The target is ferredoxin, with the sequence: MAFKIIQDHDACIGCGACAAICPTDWRLEGDKAILVGGKKEGKVFVKVAKDASCNKDAETACPVKCIKVEQTK

The starting minibinder has the sequence: GGPAEDERIAEEVERPFRRVLERFKRRIRESRPDKRILIEFNRENLEILRERAKDERLQYEIEKRIHRRNMRELIRLLQRKLREQAANQ

Predicted complex (target, then binder):
């Protein structure tokens, strides 16, 4: 069982909440957040992890819903 | 209108966000918060943003900039508070 962490970097407004809540997976660089270890897949950045960790909280704290955490099937 | 009217309109948009920010700043100072306080802060600001989310006017863009600035300020205060809490253990 794994989790897919997805970021719409273009939509990010750079508020920093995700990096403050989940510094292991998010870093604020300048005006936008970076998904640490994320790979660009089309228009989004994606990372697969064994558990959601603090990423569900990061998803909830995003004012523009640019972060999604999905369980893979 | 001109610059004075623009400042008055910006103040009217600013005020509800400022009220939420000041309440959360007090809460951080007067309690032992954890990082999830940022989720609560976001939720309260979304109530303001959501009422205007269907309006594609300049106001929504201004509101997003206000929230961005306010969230960054609250994070700085929270991180300072968390460092102080850790030093007192």
């Amino acid at each position: 069982m794994a989790f897919k962490i997805i970021q719409d970097h273009d939509a990010c407004i750079g508020c920093g909440a995700c990096a403050a809540i989940c510094p292991t997976d998010w870093r604020l660089e300048g005006d936008k957040a970076i998904l640490v270890g994320g790979k660009k897949e089309g228009k989004v950045f994606v990372k697969v992890a064994k558990d959601a960790s603090c990423n569900k909280d990061a998803e909830t704290a995003c004012p523009v819903k640019c972060i999604k955490v999905e369980q893979t099937k | 209108g001109g610059p004075a009217e623009d400042e008055r309109i910006a103040e009217e948009v600013e005020r509800p966000f400022r009220r939420v920010l000041e309440r959360f700043k007090r809460r951080i100072r007067e309690s032992r918060p954890d990082k999830r306080i940022l989720i609560e802060f976001n939720r309260e600001n979304l109530e303001i943003l959501r009422e205007r989310a269907k309006d594609e006017r300049l106001q929504y863009e201004i509101e997003k900039r206000i929230h961005r600035r306010n969230m960054r300020e609250l994070i700085r205060l929270l991180q300072r508070k968390l460092r102080e809490q850790a030093a007192n253990q």

All structures and binding effects described here are computed predictions, not measurements.

The first step assesses R68→Y, in binder helix 3; the variant is predicted to bind far less strongly than its parent, the starting design. R68 donates a hydrogen bond to the backbone of target I13, lies against target I13 and G14, and forms a salt bridge with target D31. The variant cannot be placed reliably on the target, so its contacts are unknown, but a neutral, rigid ring is probably a poor substitute for a flexible cation.

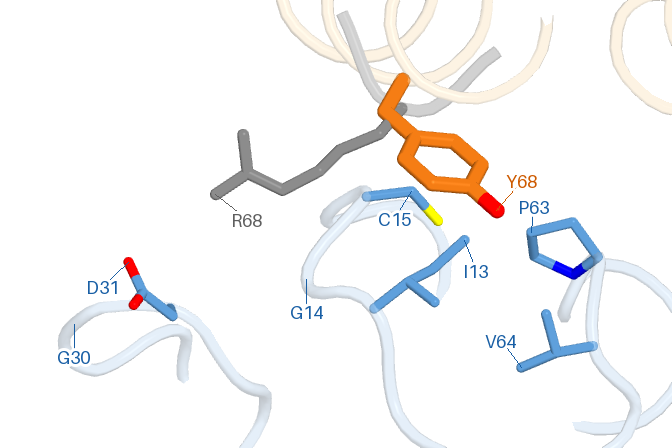
R68→Y near target I13, G14 and D31, with the old side chain in gray, the new one in orange and target residues in blue. Here and below, any dashes link polar atoms that lie close in one sampled model; a bond that most other predictions lack is treated as absent in the text.

The N42→F variant, altered in helix 2, shows much poorer predicted binding. N42 hydrogen-bonds to the backbone of target T60 and A61 and rests against target A61 and P63. No dependable model of the variant complex emerges. Phenylalanine cannot make those hydrogen bonds, and may also be too large to sit so close to the target backbone.

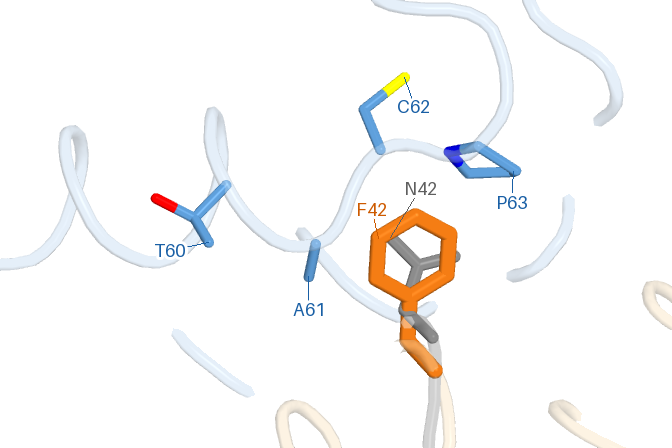
N42→F beside target T60, A61, C62 and P63.

With E63→L, in helix 3, predicted engagement of the target strengthens, and the variant becomes the parent. Neither side chain makes a persistent target contact at this step, and binder I39 loses its contact with target T60, so the contacts do not explain the gain. Removing a negative charge near an acidic target may help.

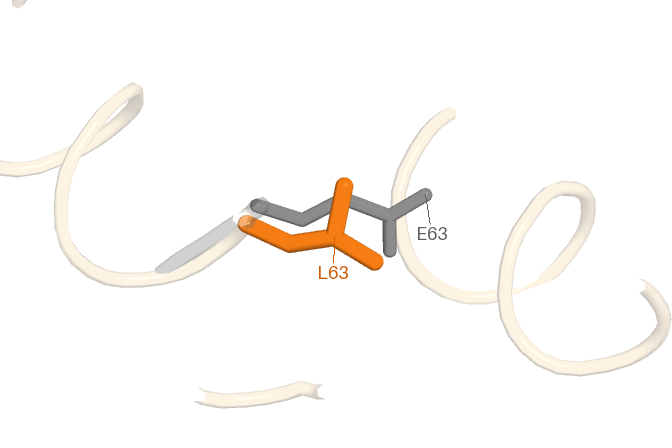
E63→L, with no target residue close enough to be drawn.

On changing P33→A, in the loop before helix 2, predicted binding goes up, and the change is carried forward alongside E63→L. Neither proline nor alanine touches the target consistently. The effect is presumably indirect, perhaps because a less constrained loop lets helix 2 settle more comfortably.

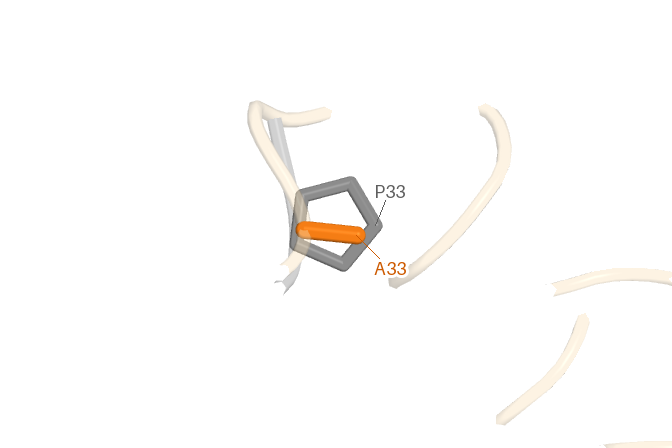
P33→A, with no target residue within drawing range.

For E56→P, in helix 3, the prediction is much worse binding. The position has no lasting target contact before or after the change. Proline lacks the backbone NH that a helix uses for hydrogen bonding, so a likely cause is distortion of a helix that carries much of the interface.

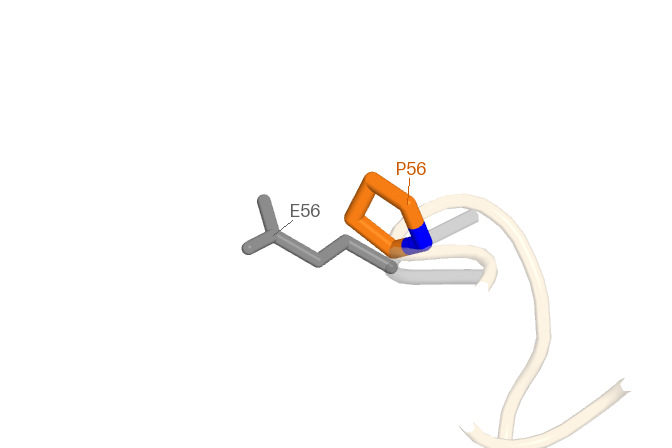
E56→P, with no target residue near enough to appear.

Introduced into helix 2, L46→Y is a large setback for predicted binding. Leucine sits against target P63, whereas tyrosine only grazes it. The compact aliphatic side chain seems to match the proline ring better than a long aromatic one with a polar tip.

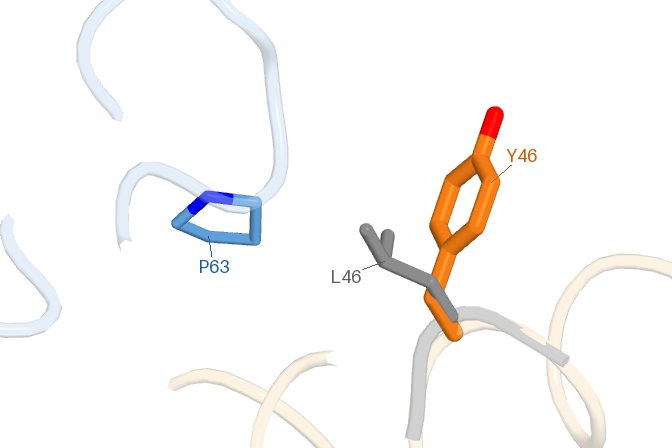
L46→Y next to target P63.

The next step assesses R68→L; this variant is expected to bind far less strongly than the parent. In the parent, R68 hydrogen-bonds to the backbone of target I13 and contacts target I13 and G14, while the leucine variant has no reliable bound arrangement. Since both an aromatic and an aliphatic replacement fare badly, this target loop appears to need the reach and polar end of arginine.

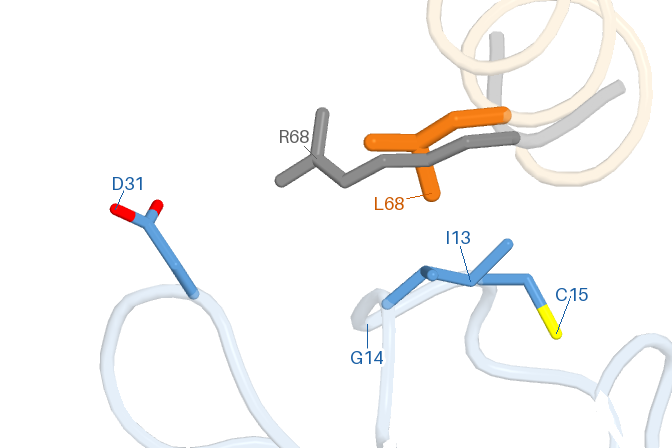
R68→L near target I13, G14, C15 and D31.

The F17→M variant, altered in helix 1, shows much better predicted binding and becomes the parent. Neither residue makes a persistent target contact, but the interface changes elsewhere. Binder Y60 gains a hydrogen bond to the backbone of target A11 and packing against target I13 and V64, while binder R72 loses contact with target C15. A flexible methionine may let the helices repack in a way that brings Y60 onto the target.

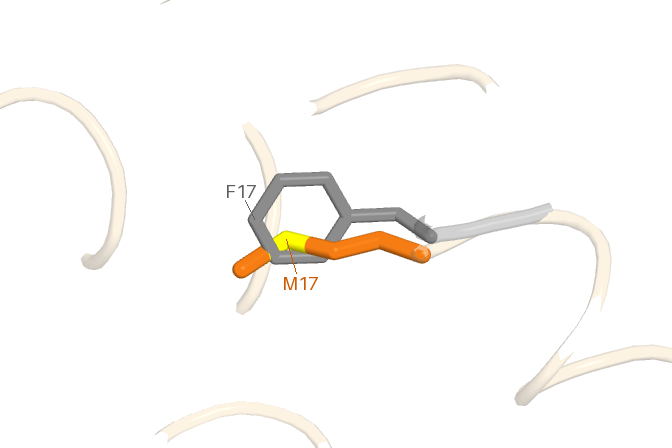
F17→M, with no target residue close enough to be shown.

With L46→F, modelled engagement of the target wanes sharply. Phenylalanine still meets target P63, as leucine does, but binder Y60 loses its hydrogen bond to target A11 and its packing against target I13 and V64. Tyrosine is also poor at position 46, which suggests that the trouble is aromatic bulk more than the hydroxyl group.

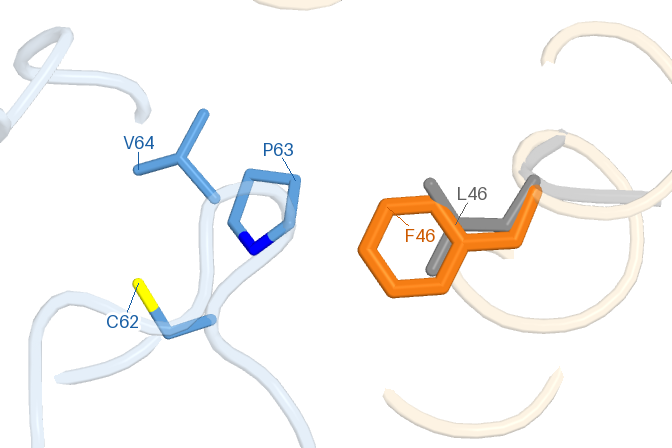
L46→F beside target C62, P63 and V64.

On changing R36→G, in helix 2, predicted binding goes down steeply. Arginine lies against target D57 and forms a salt bridge with it; glycine does neither. Binder I39 also loses target T60 and A61, and binder Y60 loses its hydrogen bond to target A11. New contacts from binder K35 to target A20 and from binder R72 to target C15 evidently do not compensate. Beyond removing the charge pair, glycine may loosen the helix.

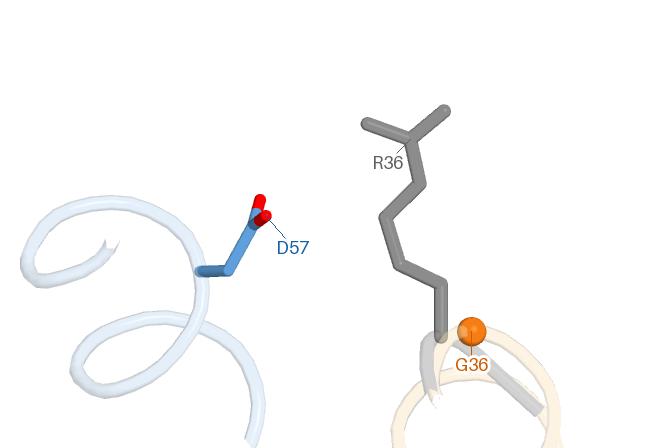
R36→G opposite target D57.

For M71→L, in helix 3, the result is much worse predicted binding. Methionine spans target C15 and A17, whereas leucine reaches only C15. On helix 2, binder N42 loses its hydrogen bond to target T60 and its packing against target A61, and binder L46 parts from target P63. The shorter, branched side chain may therefore change how the whole binder sits.

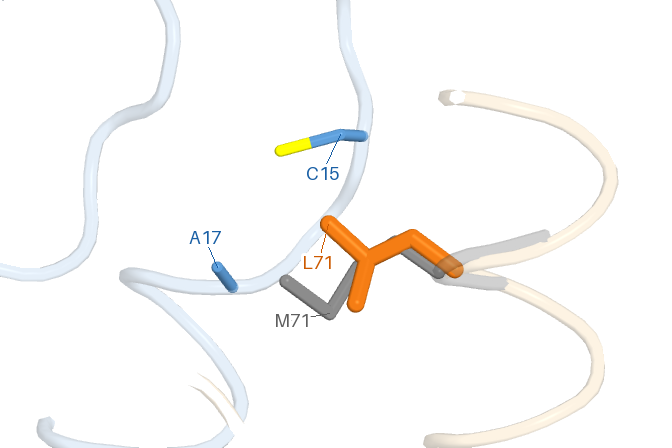
M71→L beside target C15 and A17.

Introduced into the parent, N42→W is a major setback for computed binding. Tryptophan keeps contact with target A61 and P63 but lacks the asparagine's hydrogen bonds to the backbone of target T60 and A61, and binder L46 no longer reaches target P63. A larger nonpolar surface apparently cannot replace these polar interactions.

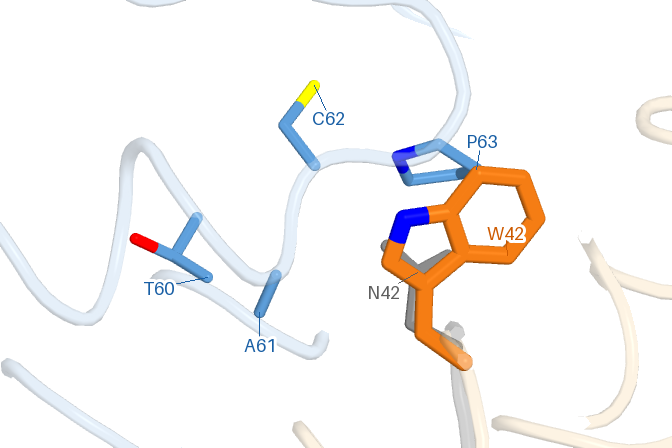
N42→W near target T60, A61, C62 and P63.

When K64→R, in helix 3, is assessed, the variant is predicted to bind about as strongly as the parent, which keeps K64. Both side chains lie against target I13. That contact probably relies on the aliphatic stem they share, so the type of charged tip matters little.

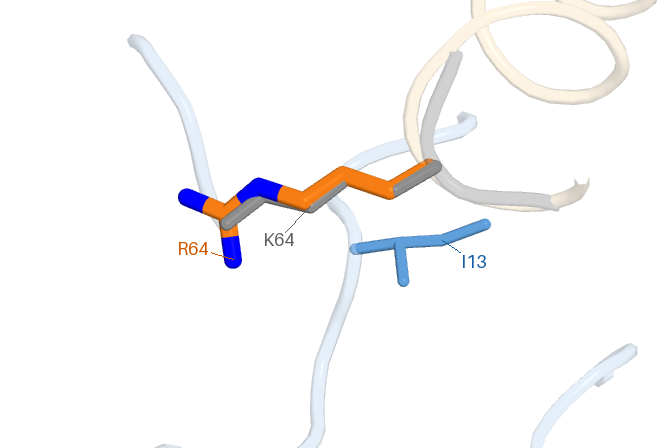
K64→R next to target I13.

The K35→F variant, altered in helix 2, shows far poorer predicted binding. Lysine contacts target I21, and phenylalanine keeps this contact while adding target A20. However, binder Y60 loses its hydrogen bond to target A11 and its packing against target I13 and V64. Accommodating the ring may tilt the binder, so that a local gain costs more elsewhere.

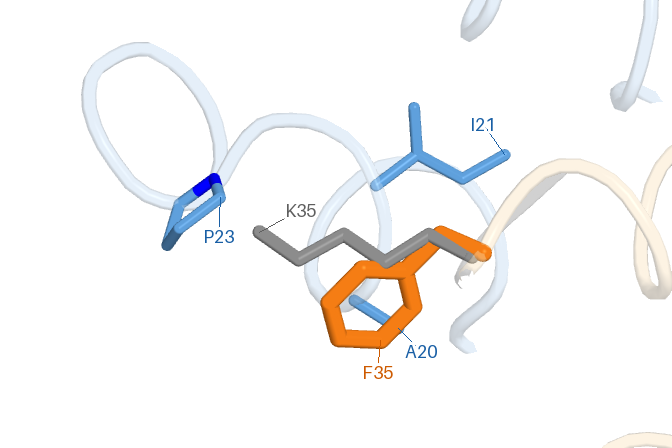
K35→F near target A20, I21 and P23.

With I39→L, also in helix 2, predicted engagement weakens greatly. Isoleucine fits against D57, T60 and A61 on a target helix; leucine keeps target T60 and A61 but trades target D57 for I21. The salt bridge from binder R36 to target D57 disappears, as do binder Y60's hydrogen bond to target A11 and its contact with target I13. As the residues are isomers, the position of the branch is the likely cause.

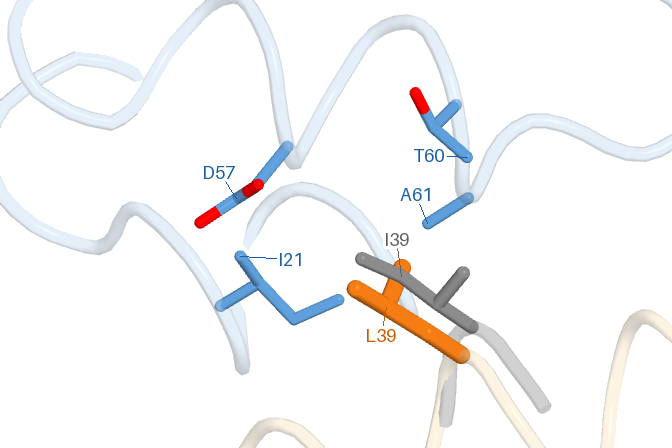
I39→L among target I21, D57, T60 and A61.

On changing Y60→I, in helix 3, expected binding falls a long way. Tyrosine hydrogen-bonds to the backbone of target A11 and lies against target A11, I13 and V64, whereas isoleucine holds no stable contact. Binder L63, which touches target P63 in this parent, loses that contact, although binder R72 regains target C15. Isoleucine probably falls short of this patch and has no hydroxyl to offer it.

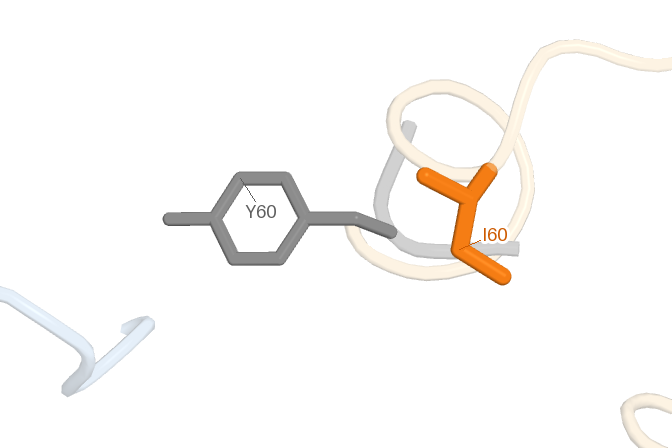
Y60→I, with the old binder superposed on the new pose and no target residue close enough to be drawn.

For N42→Y, the prediction is much worse binding than the parent's. Like tryptophan, tyrosine touches target A61 and P63 but gives up the backbone hydrogen bonds to target T60 and A61, and binder L46 loses target P63. Its hydroxyl presumably lies too far out to stand in for the short amide, consistent with the poor showing of every aromatic residue tried here.

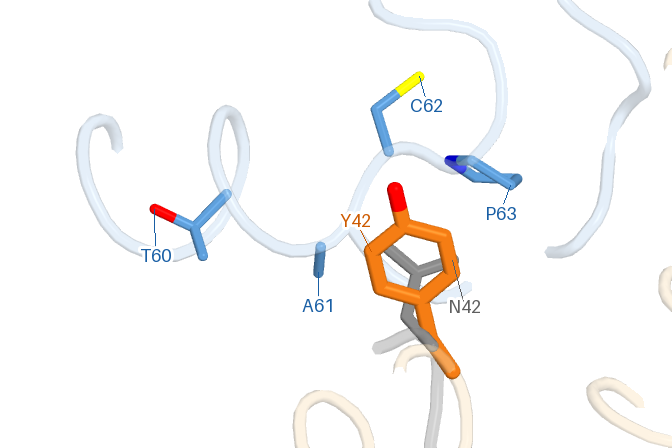
N42→Y beside target T60, A61, C62 and P63.

The best design overall is F17→M/P33→A/E63→L, which has a confidently modelled interface and is predicted to bind far better than the starting design. Its sequence is: GGPAEDERIAEEVERPMRRVLERFKRRIRESRADKRILIEFNRENLEILRERAKDERLQYEILKRIHRRNMRELIRLLQRKLREQAANQ

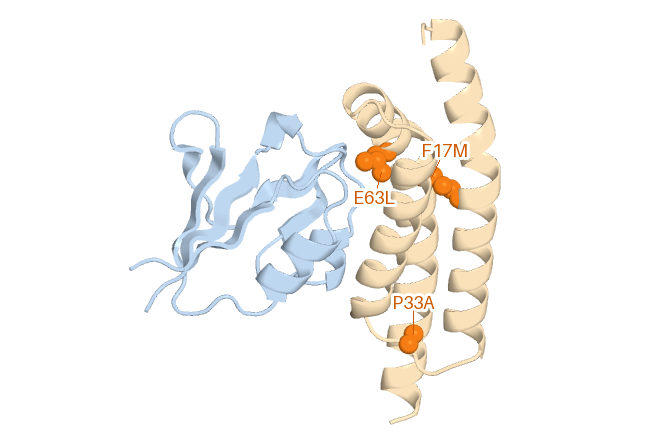
The final complex, with the target in pale blue, the binder in pale orange and the side chains of F17→M/P33→A/E63→L as orange spheres.

The predictions favor a binder that meets ferredoxin through helices 2 and 3, combining hydrogen bonds to the target backbone with closely fitted nonpolar contacts. On helix 2, they favor a small amide at position 42 for the backbone of target T60 and A61, arginine at 36 for target D57, β-branched isoleucine at 39 against the target helix, leucine at 46 on target P63, and lysine over phenylalanine at 35 beside target I21. On helix 3, they favor tyrosine at 60 for target A11, I13 and V64, arginine at 68 for the target I13 backbone and D31, and unbranched methionine at 71 across target C15 and A17. Position 64 accepts lysine or arginine. Binder L38, H67, R72 and I75 also contact the target, but their preferences are untested.

The favorable changes, methionine at 17, alanine at 33 and leucine at 63, all fall at positions with no persistent target contact in the starting design. The predictions disfavor aromatic bulk at 35, 42 and 46, loss of arginine at 36 or 68, isoleucine at 60, proline at 56, and even the seemingly conservative leucine at 39 or 71.